Student: The target is the flagellar protein FlgN from an Ignavibacteria bacterium: MEIKELTASLVNQKNNLTSLLNAALQKQKALVNFDYAGLEDSITREEKAIAFITEGEKGRIKILSELYSRYSISNRTFKLSEFLENTRGLLDAKSQKQIAVTEKELKELITRVSMVNQQNKFLIENSRAFIKETVSRILNARRSLLDKKV

The starting minibinder is: MDDEKIEKLIERLKEKGDDEDAIELIREIIRILLKGSNPEHKELLEDFMKFVEVFEKHNYTEKKFDIIEKRLVE

This is the structural model for those sequences.
Amino acid sequence: MEIKELTASLVNQKNNLTSLLNAALQKQKALVNFDYAGLEDSITREEKAIAFITEGEKGRIKILSELYSRYSISNRTFKLSEFLENTRGLLDAKSQKQIAVTEKELKELITRVSMVNQQNKFLIENSRAFIKETVSRILNARRSLLDKKV
Amino acid sequence: MDDEKIEKLIERLKEKGDDEDAIELIREIIRILLKGSNPEHKELLEDFMKFVEVFEKHNYTEKKFDIIEKRLVE
Repeated sequence: MEIKELTASLVNQKNNLTSLLNAALQKQKALVNFDYAGLEDSITREEKAIAFITEGEKGRIKILSELYSRYSISNRTFKLSEFLENTRGLLDAKSQKQIAVTEKELKELITRVSMVNQQNKFLIENSRAFIKETVSRILNARRSLLDKKV
Repeated sequence: MDDEKIEKLIERLKEKGDDEDAIELIREIIRILLKGSNPEHKELLEDFMKFVEVFEKHNYTEKKFDIIEKRLVE
């Protein structure tokens, strides 16, 4: 069990988060264009990416637990920043730098996904409001026709 | 369609506003409006039904990501 397994796990999670970001951006484009097929495809892609992230998270936690045991570290948080702090001077400089850079990239990806998700939530709320208003107008028009026939 | 039923649906729709709780009511109304052999606005209402289904899927996906985000940040 090597530090290289942690690095590979983090790169895998970076790829999974990139896939999620791309699916979220595809969803946004579909919402703007009223593209139902694109919207459904993007949600399927999001679900798949989230499943991969979930599995990757389980793997990362397992690897960190094994590394904590190897280095006899009692603090068992699964935050990469705290792992780097607790292993200062125990890892070679190249490995520590690579993990720190990947952590920064992961945080940036999470922030971008969160921002796009919030934008998509706003677009969905607007689409729901439009649908509600239009349905209301159709329903009211049918009421008016029934009233005239009486 | 019953006049009394239409009036109740209009009142319920006004009460729900634009929140997620209105989704199920909107779906029910669309089903009612699509009844018959040649309902007015059929293609539009069918498209709306598809989008309403997607809104539920998005909410579920958003909740799953929120859990993952908290774990990754914390």

Tutor: Every structure and binding outcome here is computed rather than measured.

Student: Tell me if the binder mutations I26L and K57R compromise binding.

Tutor: No, predicted binding is intact, and the start remains the working design. In helix 2, L26 keeps the target's K132 and adds V135. In helix 3, R57 keeps lysine's salt bridge to the target's E40, adds another to E47 and hydrogen-bonds to T44, without net benefit.

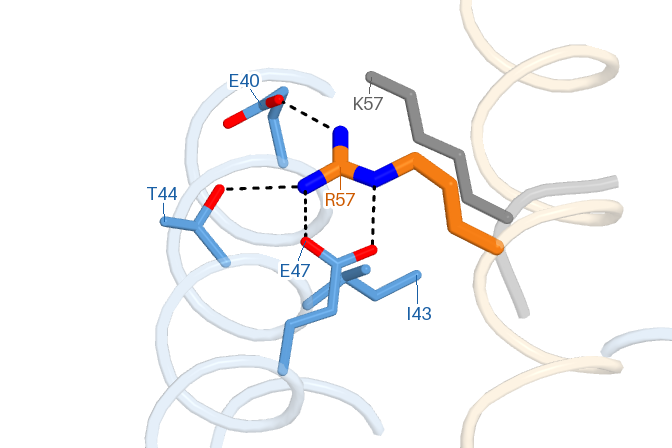
K57R beside target E40, I43, T44 and E47, with the old side chain gray, the new orange and target residues blue. In every panel, a dashed line is a polar contact in that particular model; the description keeps to bonds found in a majority of the models.

Student: Explain what D19G and E74K do to binding.

Tutor: They leave predicted binding essentially unchanged, and neither is kept. Position 19 hydrogen-bonds to the target's R128 through backbone, which glycine preserves. At the binder's tail, K74 turns a glancing contact with the target's K79 into a backbone hydrogen bond.

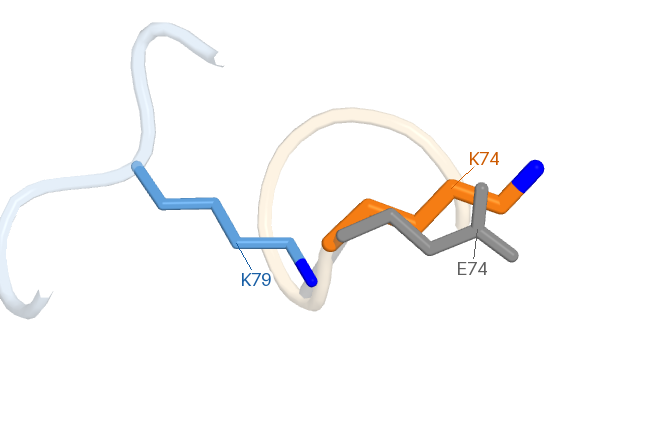
E74K beside target K79.

Student: Estimate whether E62F improves, impairs or maintains binding.

Tutor: It likely maintains it, so the working design stays. In helix 3, glutamate only grazes the target's K121, while phenylalanine rests against N117 and K121. These polar neighbours may offer an aromatic ring little reward.

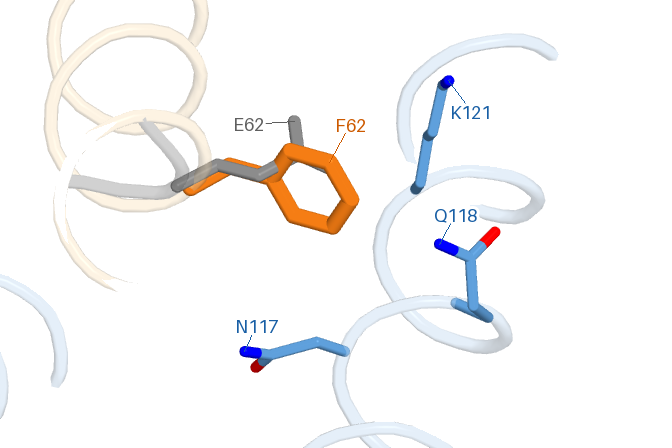
E62F with target N117, Q118 and K121.

Student: Would you expect A22E to help the binder engage the target?

Tutor: Yes, it should help, and it enters the working design. Alanine in helix 2 has no lasting target contact, whereas glutamate forms salt bridges with the target's R128 and K132. The binder's D19 also pairs with R128 now. Matching acid to this basic patch probably explains the gain.

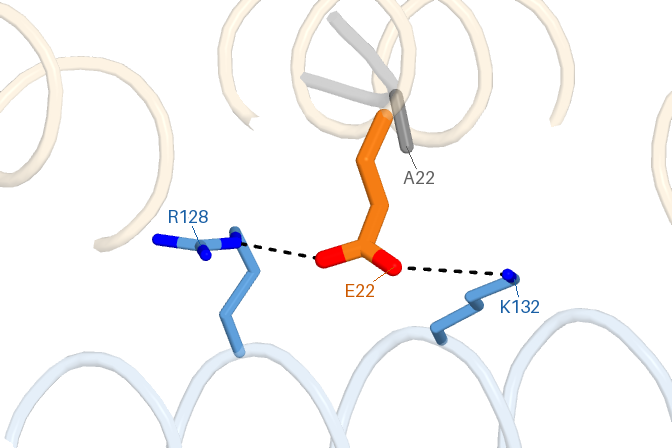
A22E with target R128 and K132.

Student: Does the variant with I26E, L45G and F65L bind more tightly than the working design?

Tutor: No, less tightly by prediction, so it is dropped. E26 gains salt bridges to the target's R128 and K132, but crowds another acid near the binder's E22. In helix 3, G45 loses faint contacts with the target's V135 and I138 and may loosen the helix. The smaller L65 still meets the target's L20 and V113. Any of these could be responsible.

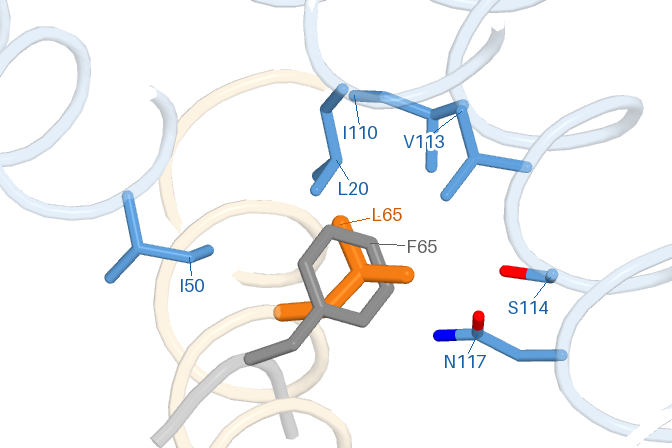
F65L among target L20, I50, I110, V113, S114 and N117.

Student: Tell me if I10W with K57R compromises binding.

Tutor: No, modelled binding holds about level, and neither is adopted. In helix 1, W10 keeps the target's L139 but exchanges R143 for K132 and S136, while the binder's I29 loses the target's V135 and L139. R57 again bonds to the target's E40, E47 and T44. Gains and losses may cancel.

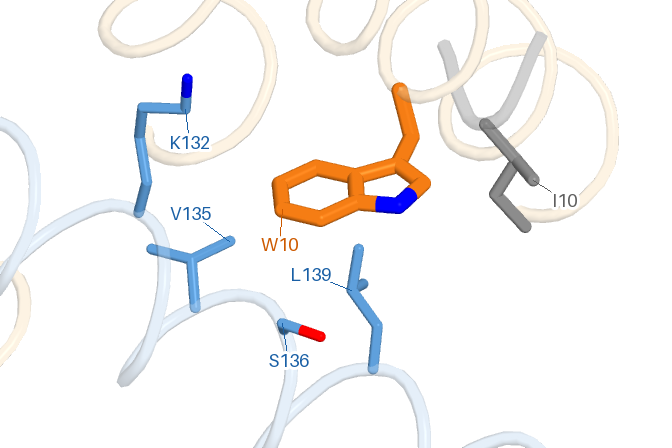
I10W near target K132, V135, S136 and L139, with the old binder laid onto the new pose.

Student: Explain what F51Y and R71Y do to binding.

Tutor: Predicted binding barely moves, so the working design stands. In helix 3, F51 lies against the target's F34, Y36 and L39. Tyrosine hydrogen-bonds to the F34 backbone and touches L39 and I131. Y71 merely brushes the target's E57 and R60, where arginine had no stable contact.

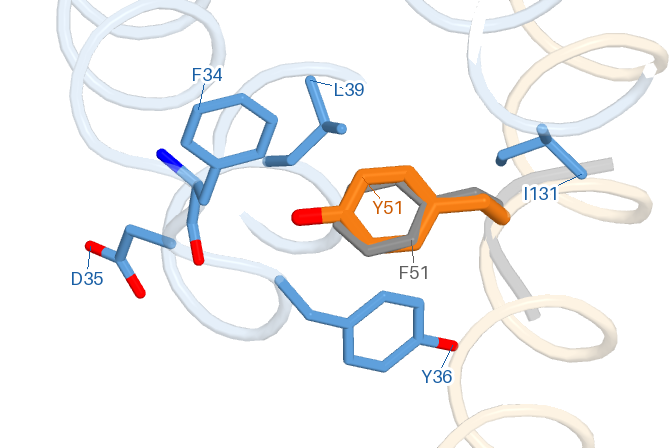
F51Y with target F34, D35, Y36, L39 and I131.

Student: Estimate whether V54A with K57R improves, impairs or maintains binding.

Tutor: The pair likely improves it, and both are carried forward. In helix 3, valine touches the target's Y36, L39 and I43, while alanine keeps only L39. R57 adds its bonds to the target's E40, E47 and T44. Earlier candidates with those bonds gained nothing, so perhaps alanine lets this stretch settle better, but neither mutation is tested alone.

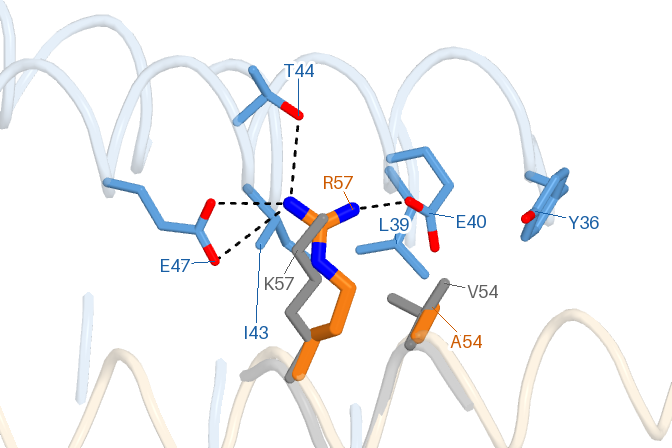
V54A and K57R with target Y36, L39, E40, I43, T44 and E47.

Student: Would you expect H41Y, F51Y and E62Q to help engagement?

Tutor: Yes, they should help, and all three join the working design. In a loop, Y41 keeps histidine's contact with the target's I138. Y51 hydrogen-bonds to the backbone of the target's F34 and Y36, and Q62 swaps a faint touch on K121 for a hydrogen bond to N117. Well-placed polar groups plausibly contribute, though the credit belongs to the set.

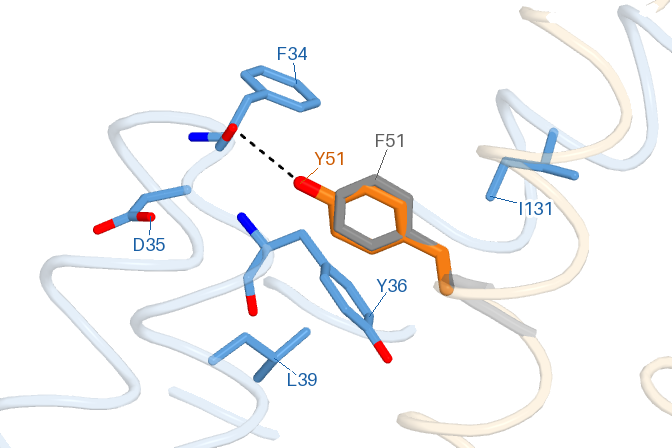
F51Y beside target F34, D35, Y36, L39 and I131.

Student: Does the I10W and Q62F variant bind more tightly than the working design?

Tutor: No, it is predicted to bind less tightly and is set aside. W10 again leaves the target's R143 for K132 and S136. F62 touches the target's N117 and K121 but cannot make glutamine's hydrogen bond. Phenylalanine was neutral when replacing glutamate, so losing that bond may matter, though W10 could also contribute.

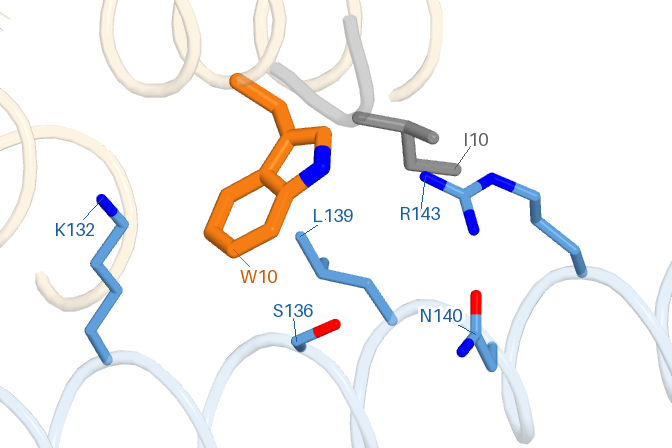
I10W with target K132, S136, L139, N140 and R143.

Student: Tell me if E7K, E22W and T61L compromise binding.

Tutor: Yes, computed binding is compromised, and none is kept. In helix 1, K7 replaces a salt bridge to the target's R143 with like charges side by side. W22 touches the target's R128 but forfeits the bridges to R128 and K132. In helix 3, L61 sits more firmly against the target's E46, E47 and I50, which probably cannot repay the lost charge pairing.

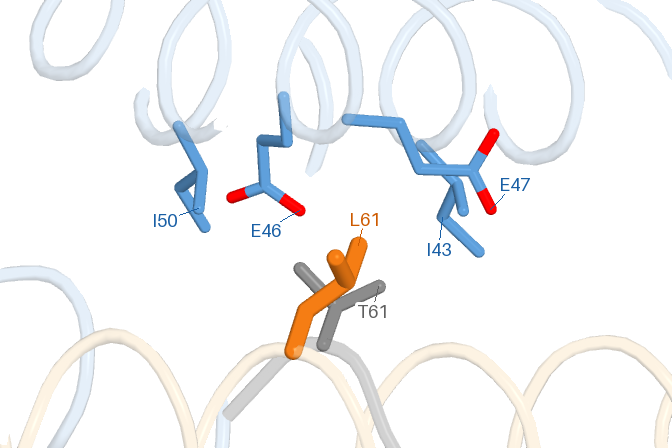
T61L with target I43, E46, E47 and I50.

Student: Explain what I29F does to binding.

Tutor: It severely impairs predicted binding and is rejected. In helix 2, isoleucine fits against the target's V135 and L139. Phenylalanine also reaches I138, but the binder shifts: its I6 loses the target's L139, and its E7 and I10 lose R143. The ring seems too bulky for this spot.

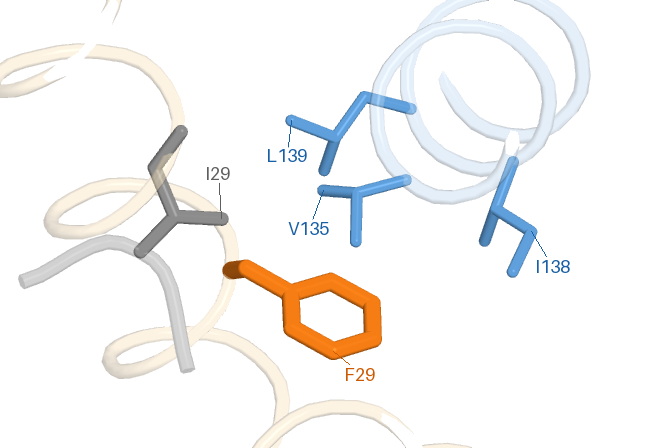
I29F with target V135, I138 and L139.

Student: Estimate whether I10W with F65W improves, impairs or maintains binding.

Tutor: It likely impairs it, so both are discarded. W65 keeps the target's L20 and V113 and adds L17, I50 and I53. W10 shifts toward the target's K132 and S136 as before, while the binder's I26 and I29 lose the target's I131 and V135, respectively. The added bulk may disturb neighbouring contacts, but either tryptophan could be the cause.

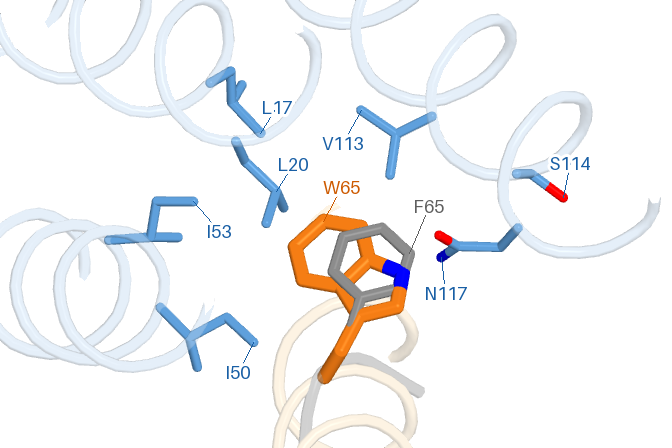
F65W among target L17, L20, I50, I53, V113, S114 and N117.

Student: Would you expect F48N to help engagement?

Tutor: No, it should hinder it, so phenylalanine stays. From helix 3, that ring covers the target's F130, I131, T134 and V135. Asparagine retains only I131 and is probably too small and polar for this largely hydrophobic patch.

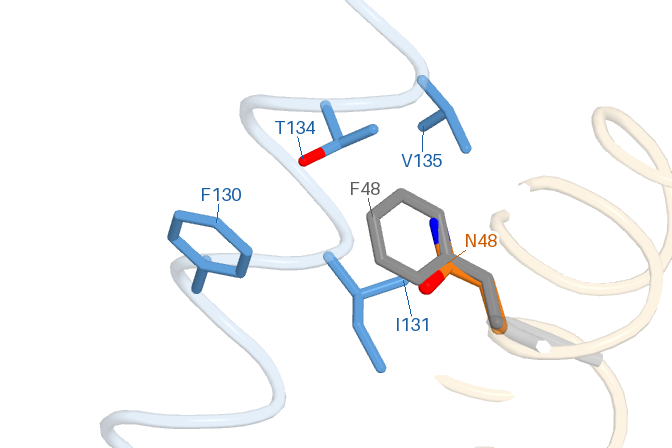
F48N with target F130, I131, T134 and V135.

Student: Does the L44Y and F55M variant bind more tightly than the working design?

Tutor: No, modelled binding is weaker, and neither is retained. Y44 loses leucine's slight contact with the target's T134. In helix 3, M55 keeps the target's S127 and R128 but loses I124. A flexible chain may fill this space less well than a ring, though the mutations cannot be separated.

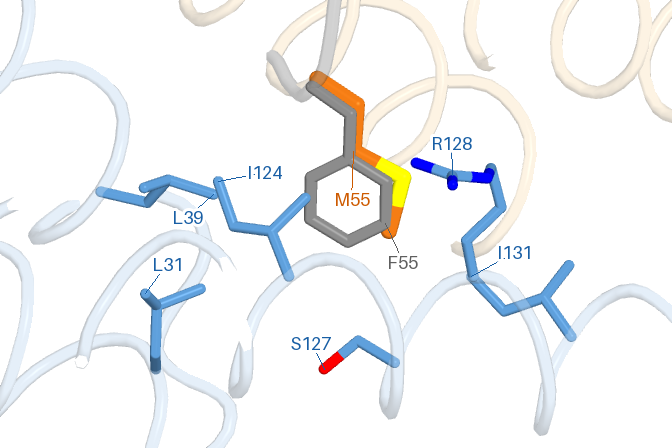
F55M with target L31, L39, I124, S127, R128 and I131.

Student: Tell me if I10W with I68K compromises binding.

Tutor: Yes, predicted binding suffers, and the working design is unchanged. W10 again trades the target's R143 for K132 and S136. In helix 3, K68 abandons the target's I50 and I53 for T54. A charged chain plausibly suits those isoleucines poorly, although W10 may share the blame.

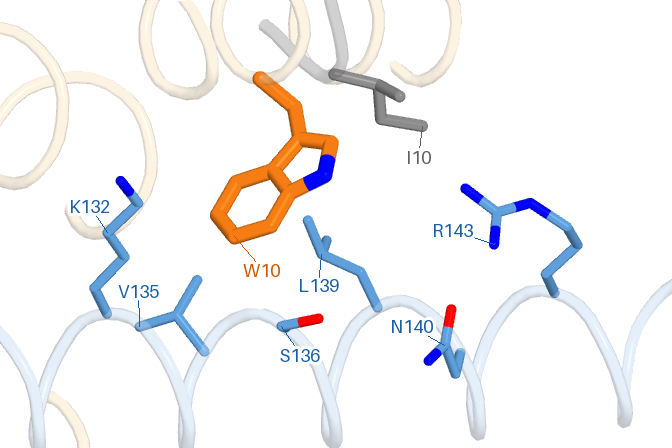
I10W with target K132, V135, S136, L139, N140 and R143.

Student: Which design is best overall?

Tutor: The one carrying A22E, H41Y, F51Y, V54A, K57R and E62Q. It has a confidently modelled interface and is predicted to bind far better than the start: MDDEKIEKLIERLKEKGDDEDEIELIREIIRILLKGSNPEYKELLEDFMKYVEAFERHNYTQKKFDIIEKRLVE

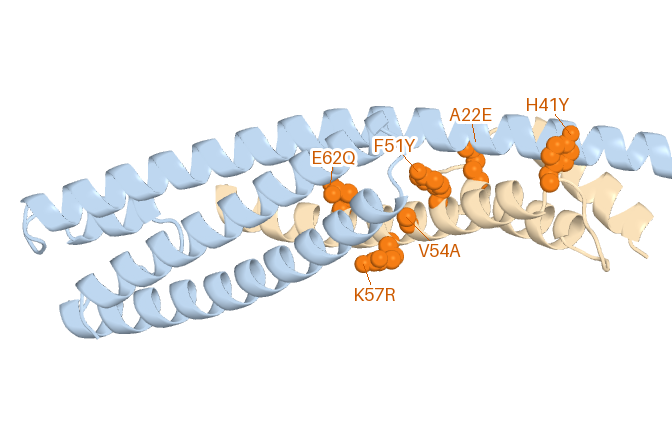
The final complex, with the target pale blue, the binder pale orange and side chains that differ from the start as orange spheres.

Student: What does this target want from a binder?

Tutor: The predictions favor hydrophobic side chains that fit, flanked by matched charges. Single mutations give the clearest evidence: an acid at binder position 22 for the target's R128 and K132, a compact isoleucine at 29 for V135 and L139, and phenylalanine at 48 for the patch around F130 and I131.

Combined mutations suggest keeping the binder's E7 opposite the target's R143, along with its hydrophobic I10, I26, F55, F65 and I68. They also support R57 with A54, facing the target's E40 and E47, and Y41 with the hydrogen-bonding Y51 and Q62.

The predictions argue against a bulky ring at 29, small polar residues at 48 and, less firmly, positive charge at 7 or 68. Tryptophan at 10 appears in no improved candidate, and touching more of the target does not by itself bring tighter predicted binding.